Designing a minibinder against a bacterial DNA polymerase beta domain-containing protein

The binder covers a surface of the target where exposed phenylalanines and a leucine lie among arginines and aspartates, spread over helices, strands and loops. The binder is a 78-residue helical protein that meets this surface mainly with helices 1 and 3. All structures and binding outcomes here are computed, and none has been checked by experiment.

Target sequence: MQEREVQQHLKTITDTIVREFQPEKIILFGSWAWGTPGPDSDVDLFVIKETTQSTRGVARDIDGALWGRRVPLDILVYTPTGVKRRLDRGDFFVRDVIQKGKVLYERS

Starting binder: SEEERDEYEFAIVQYFMSILMELAREGKLTEEDVESAKEKLLDFAKKHKFGRADIFRIIHNFEQAWKMAERLQEEESQ

A model of the two together, with the target as the first chain:
């Protein structure tokens, strides 16, 4: 997947997620944000959403809402409390997503 | 529960890290030990059906902890 094509799809994907799920924040991470993406690299999305549902269930719902997309996606969903819990434990990954990730959307 | 899953993930990463840290403290840590631990952690994640993004997180956290362990071993060798 070429970088230009990925950027076009990211806008559509972001708009769909915001419209249908009203997340607090969407952050791009992984090779497309801070690495060297290859043609088969997944687009990795970290979605922060307040919810009482299973976050894995919400991730599956987001993936389903993007059915027919032209890019491979991996989606992680965290609640704001879940993010705080991971940061309090010294989680390097969540820290790196917050510090180095590319914010695609943030609720004002 | 999501919290129970987080605790399980943390426990497994900490288990492999404790093995590396003990080897580092004894001055016995090798590159093969690190690769073996990564392979076992990856196999664990696949067996428990973690998604690709979850696996990325798990391996990233393990790699960052390895950099700390490597630095500790270097300091003990000086």
């Amino acid at each position: 997947m070429q970088e230009r094509e990925v950027q076009q799809h990211l806008k559509t994907i972001t708009d769909t997620i915001v419209r249908e799920f009203q997340p607090e924040k969407i952050i791009l991470f992984g090779s497309w944000a801070w690495g060297t993406p290859g043609p088969d690299s997944d687009v990795d999305l970290f979605v922060i959403k307040e919810t009482t549902q299973s976050t894995r269930g919400v991730a599956r719902d987001i993936d389903g809402a993007l059915w027919g997309r032209r890019v491979p996606l991996d989606i992680l969903v965290y609640t704001p409390t879940g993010v705080k819990r991971r940061l309090d434990r010294g989680d390097f990954f969540v820290r790196d997503v917050i510090q180095k990730g590319k914010v695609l959307y943030e609720r004002s | 529960s999501e919290e129970e899953r987080d605790e399980y993930e943390f426990a497994i990463v900490q288990y492999f890290m404790s093995i590396l840290m003990e080897l580092a403290r004894e001055g016995k840590l090798t590159e093969e030990d690190v690769e073996s631990a990564k392979e076992k952690l990856l196999d664990f994640a696949k067996k428990h059906k973690f998604g690709r993004a979850d696996i990325f997180r798990i391996i990233h956290n393990f790699e960052q902890a390895w950099k700390m362990a490597e630095r500790l071993q270097e300091e003990e060798s000086q």

Each trial mutates the best design so far, called the parent, and is compared with it. Residues belong to the binder unless marked as the target's.

1. What do R52->K and F56->I do in helix 3, where R52 forms salt bridges with target D42 and D74, and F56 rests against target F29, G30, W34 and F93? The design is predicted to bind better and becomes the parent. K52 keeps the salt bridges, while I56 packs on target D74 and F93. The aromatic contacts given up appear dispensable, but the contacts do not explain the gain or assign it to either mutation.

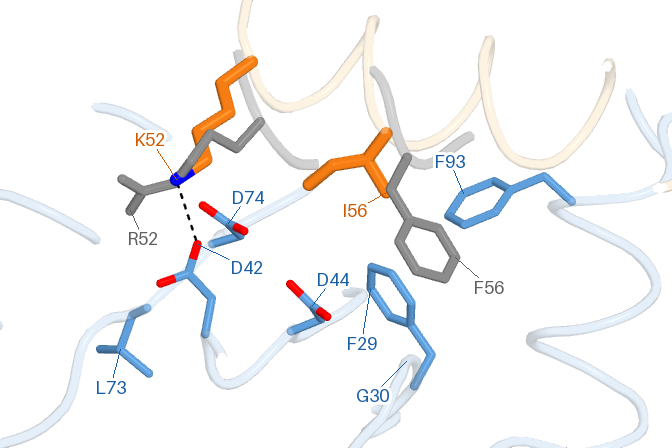
R52->K and F56->I near target F29, D42, D74 and F93, with old side chains gray, new ones orange and target residues blue. Only one of the repeated predictions is pictured each time, with dashes for its possible hydrogen bonds; the discussion ignores those that don't recur across predictions.

2. D54 in helix 3 pairs with target R56, and M68 lies against target F92. What follows from D54->Y with M68->I? Predicted binding is far worse, and the parent stays. No reliable bound arrangement emerges. Losing the negative charge beside the arginine is a plausible cause, though the branched isoleucine may also matter.

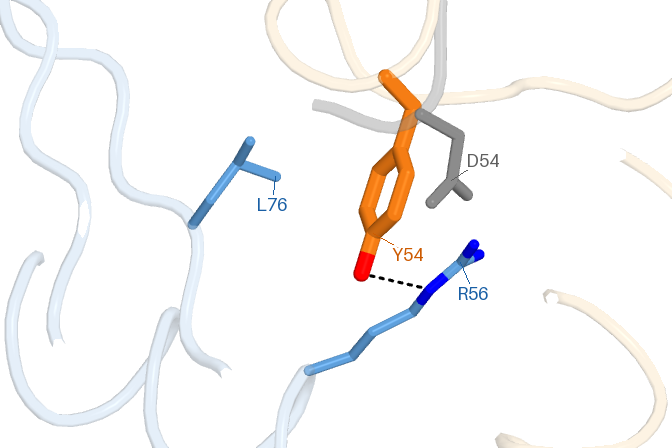
D54->Y beside target R56 and L76.

3. How do A53->F and R57->F fare in helix 3? A53 touches target L76, while R57 hydrogen-bonds to target Y78 and packs on target R86 and F93. The predicted effect is strongly negative, so both are discarded. The model cannot place this binder with confidence. The rigid rings may crowd the interface, and phenylalanine cannot supply the hydrogen bond.

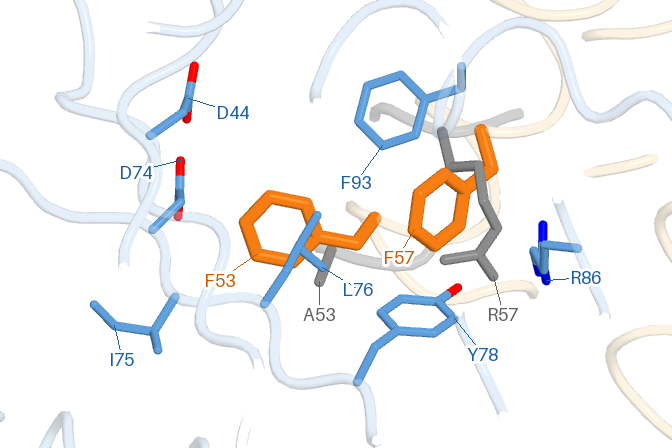
A53->F and R57->F among target D74, L76, Y78, R86 and F93.

4. H60 in helix 3 packs on target F92, F93 and D96 and hydrogen-bonds to that aspartate. What does H60->Y change? It is predicted to bind better and is carried forward. Y60 has the same partners and retains the hydrogen bond. Its larger ring probably covers the phenylalanines more fully, while its hydroxyl suits the acid.

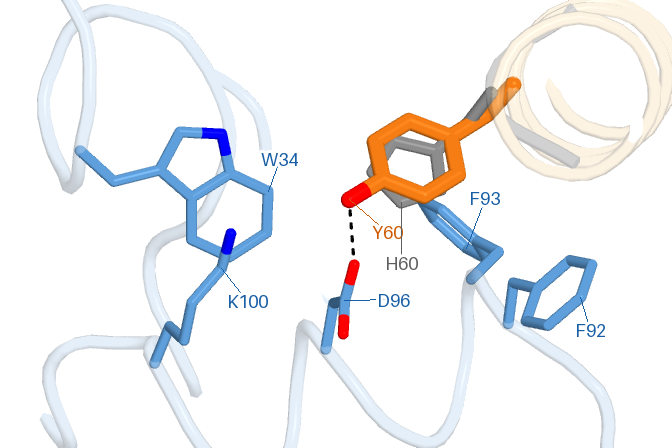
H60->Y beside target F92, F93 and D96.

5. What about Y8->L in helix 1 and E75->A in helix 3, where neither original residue has a lasting target contact? The predicted effect is neutral, and the parent is retained. The replacements also stay clear of the target, which probably explains why they matter so little.

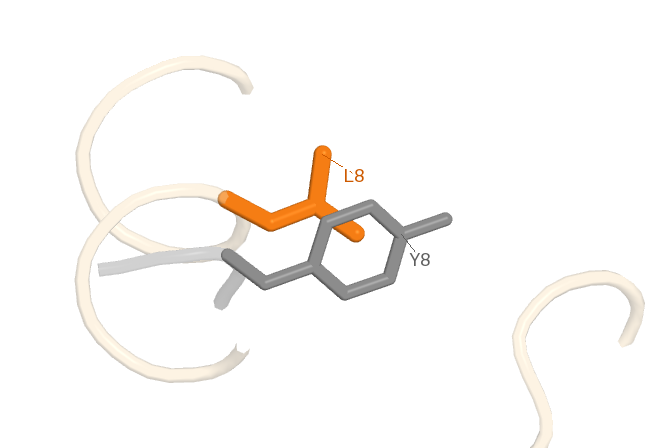
Y8->L, with no target residue near enough to draw.

6. In helix 3, A53 touches target L76, D54 pairs with target R56, and I56 packs on target D74. What comes of A53->M, D54->E and I56->Y? This design is predicted to bind better and takes over as parent. M53 reaches target F29 and D74 as well as L76, E54 preserves the salt bridge, and Y56 packs on target F93. Flexible methionine may fill space that alanine leaves empty, although its contribution is not isolated.

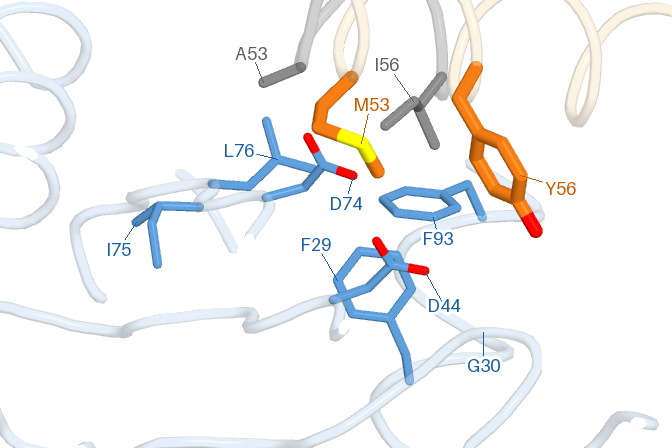
A53->M and I56->Y near target F29, D74, L76 and F93.

7. What is the effect of Y56->A, N61->M and Q64->F in helix 3? Y56 contacts target F93 and Q64 contacts target F92, while N61 hydrogen-bonds to target D91 and the backbone of target F92 and F93. The variant is predicted to bind much worse and is dropped. A56 and F64 keep their partners, but M61 has no persistent contact and the binder shifts. Losing the asparagine's hydrogen bonds may remove an anchor that positions the helix.

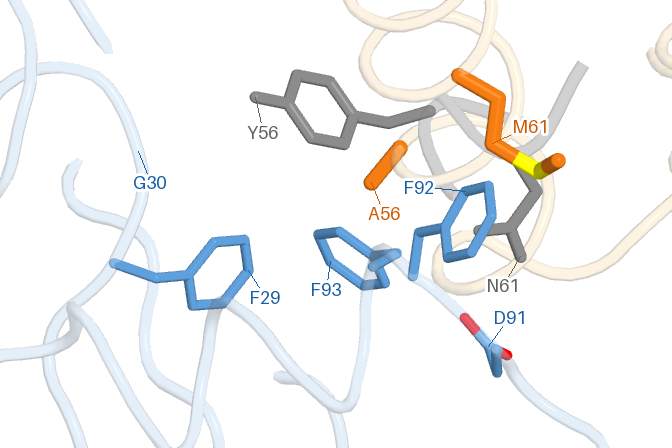
N61->M and Y56->A near target F29, D91, F92 and F93.

8. K52 bridges to target D42 and D74, M53 packs on target F29, D74 and L76, and Q64 touches target F92. How do K52->R, M53->R and Q64->I compare? The predicted effect is heavily negative, leaving the parent in place. R52 pairs only with target D74, and I64 still touches target F92. R53 bonds to target D74 and the backbone of target I75 but loses target F29. A charged group may be a poor substitute for methionine in this partly hydrophobic spot.

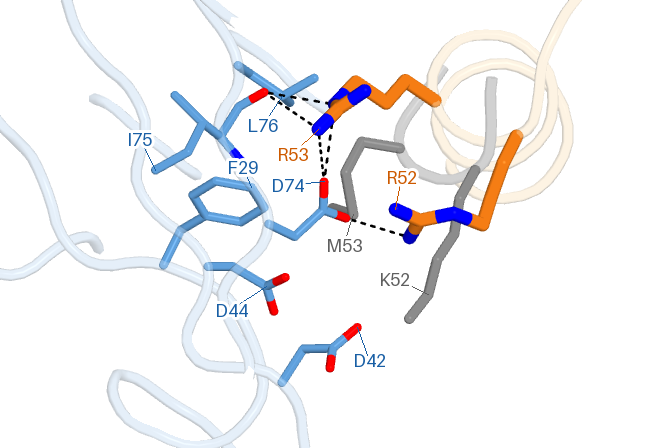
M53->R and K52->R near target F29, D42, D74, I75 and L76.

9. F10 in helix 1 lies against target R89. What does F10->W do? It is predicted to bind worse and is not kept. W10 extends to target G90 and D91, yet elsewhere K49 loses its backbone hydrogen bond to target R56, and R57 stops packing on target R86. The bulkier ring may nudge the binder away from a better fit.

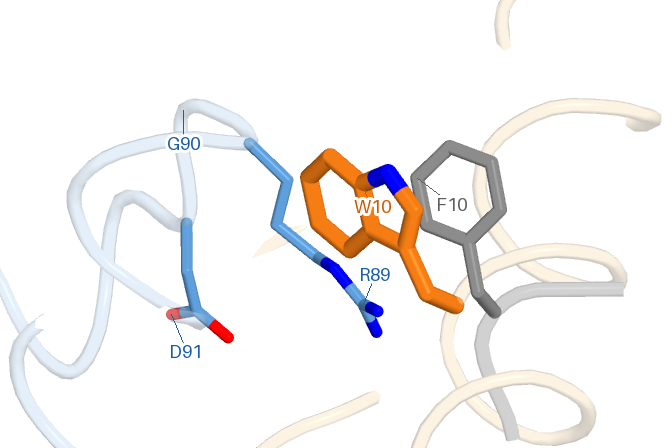
F10->W beside target R89, G90 and D91.

10. R57 hydrogen-bonds to target Y78 and packs on target F93 and the like-charged target R86. How does R57->K fare? Predicted binding is about the same, so the parent keeps its arginine. K57 holds the hydrogen bond and packs on target L76 and F93. Either long side chain with a donor at its tip seems adequate.

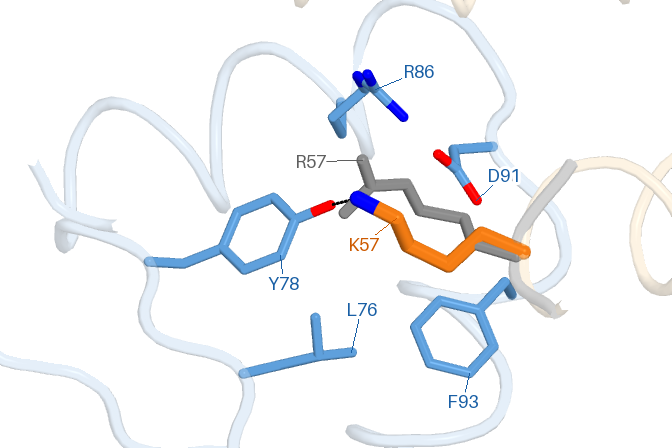
R57->K among target L76, Y78, R86 and F93.

11. What results from F10->V, E54->D and Y56->M, given that the original residues meet target R89, R56 and F93, respectively? The predicted effect is negative, and the set is rejected. V10 only grazes target R89, D54 keeps the salt bridge, and M56 packs on target F29 and F93. Reduced cover of the arginine at position 10 is one possible cause, but the other mutations could contribute.

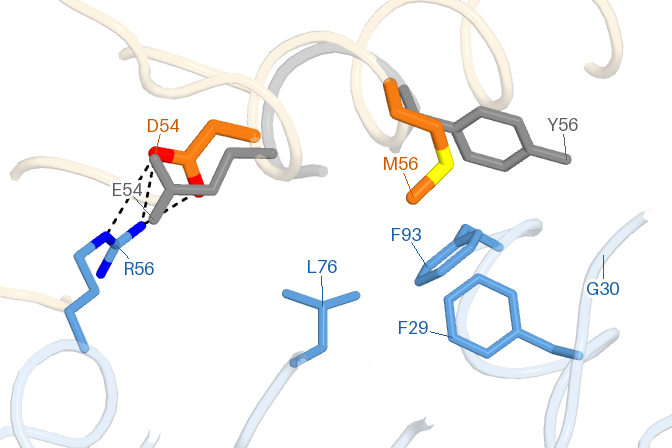
Y56->M and E54->D near target F29, R56, L76 and F93.

12. M53 sits against target F29, D74 and L76, and E54 pairs with target R56. What happens with M53->N and E54->W? The design is predicted to bind far worse, so the parent stands. N53 retains only target L76, and W54 finds no stable partner. The loss of hydrophobic packing and a salt bridge together probably accounts for the drop.

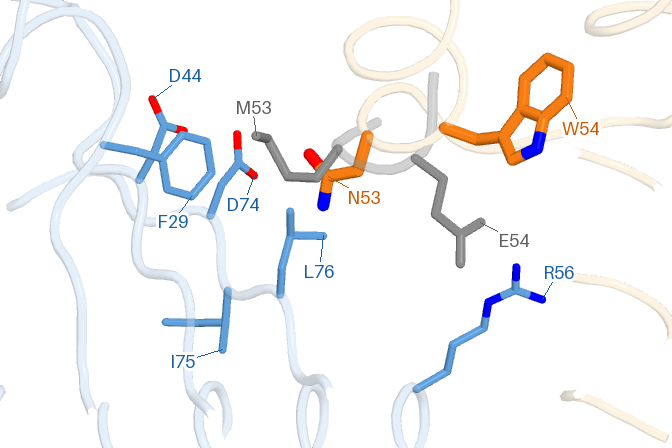
M53->N and E54->W near target F29, R56, D74 and L76.

13. Loop residue F50 just brushes target R56, while Y60 engages target F92, F93 and D96. What do F50->T and Y60->G bring? The predicted effect is sharply negative, and neither is adopted. No dependable binding position is found. Glycine removes the ring and its hydrogen bond and can destabilize a helix, making it the likelier cause, though F50 may support the binder's fold.

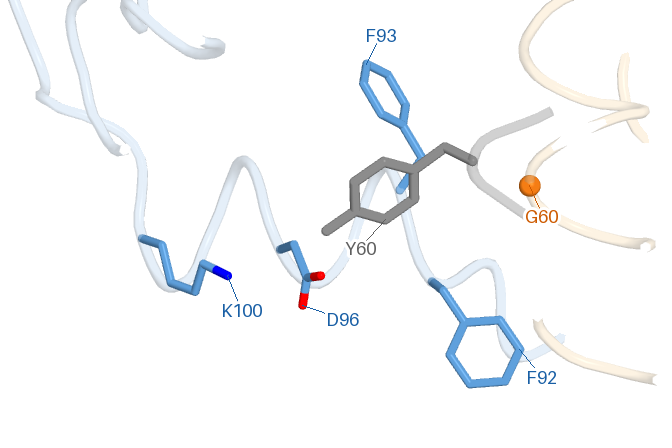
Y60->G, laid onto the parent's pose, beside target F92, F93 and D96.

14. D6 and E9 in helix 1 both form salt bridges with target R86. How does the binder respond to D6->P and E9->D? It is predicted to bind worse, and the parent is unchanged. D9 keeps its salt bridge, but P6 offers only a backbone hydrogen bond to target R86. E2 also loses target T55, and E3 loses target R85. Proline removes a charge and may distort the start of the helix.

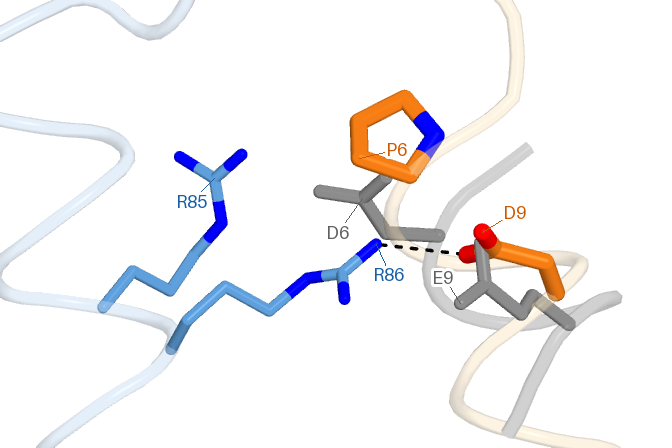
D6->P and E9->D beside target R85 and R86.

15. In the loop before helix 3, K49 makes a backbone hydrogen bond to target R56, which G51 scarcely contacts. What is the result of K49->D and G51->E? The predicted effect is positive, and this becomes the parent. D49 keeps the backbone bond and adds a salt bridge to target R56, while E51 pairs with target R56 and R60. An acidic loop likely complements these arginines better than one carrying a lysine.

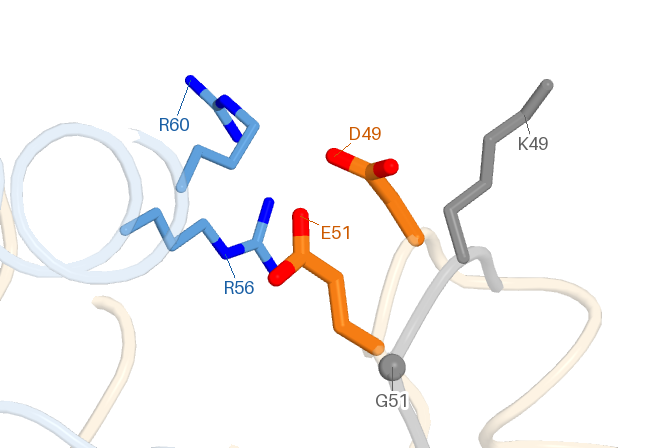
G51->E and K49->D beside target R56 and R60.

16. F10 packs on target R86 and R89, K52 pairs with target D42 and D74, and A65 in helix 3 lightly touches target F92. What do F10->D, K52->Y and A65->W produce? The variant is predicted to bind much worse and is set aside. D10 forms salt bridges with target R86 and R89, and W65 packs on target F92. However, Y52 merely rests on target D74, and E2 loses target T55. The new contacts apparently cannot offset the lost lysine salt bridges and phenylalanine packing.

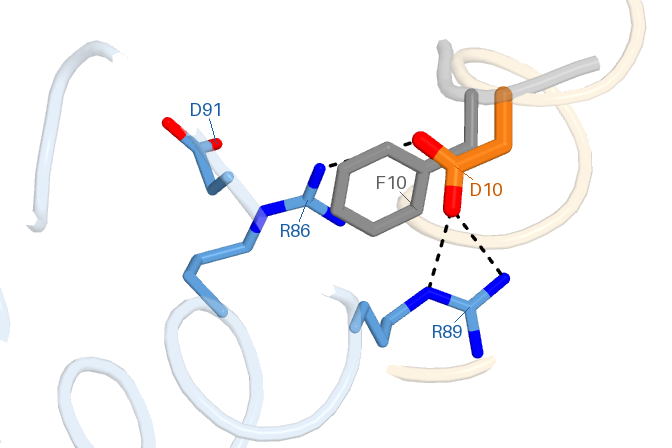
F10->D near target R86, R89 and D91.

The best design overall comes from trial 15 and is predicted to bind far better than the start, with a confidently modelled interface. Relative to the start, it carries K49->D, G51->E, R52->K, A53->M, D54->E, F56->Y and H60->Y.

Final binder: SEEERDEYEFAIVQYFMSILMELAREGKLTEEDVESAKEKLLDFAKKHDFEKMEIYRIIYNFEQAWKMAERLQEEESQ

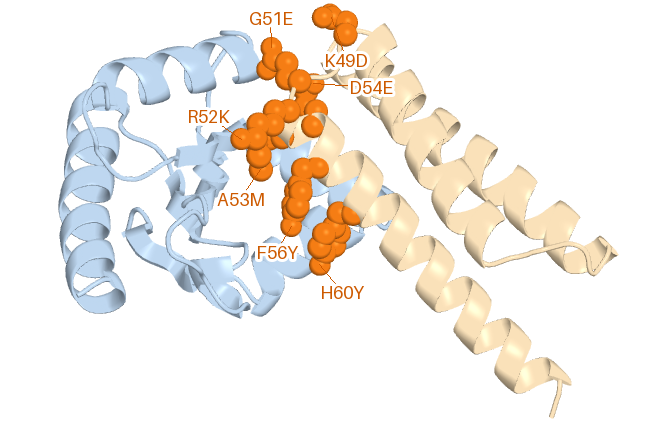
The whole final complex, with the target pale blue, the binder pale orange and side chains that differ from the start as orange spheres.

The predictions favor a binder that matches the target's charges around a packed center. Acids at binder positions 49, 51 and 54 face target R56, with 51 also reaching target R60. Acids at 6, 7 and 9 meet target R85, R86 and R89, while K52 answers target D42 and D74. In the center, the models favor methionine at 53 against target F29 and L76, and tyrosine at 60 against target F92, F93 and D96, supported by Y56 on target F93. Arginine or lysine at 57 and asparagine at 61 supply hydrogen bonds, and phenylalanine suits position 10.

The predictions argue against tryptophan at 10. More tentatively, since these mutations come in groups, they disfavor aromatics at 52 or 54, polar residues at 53, glycine at 60, proline at 6, and removal of the hydrogen bonds at 57 or 61.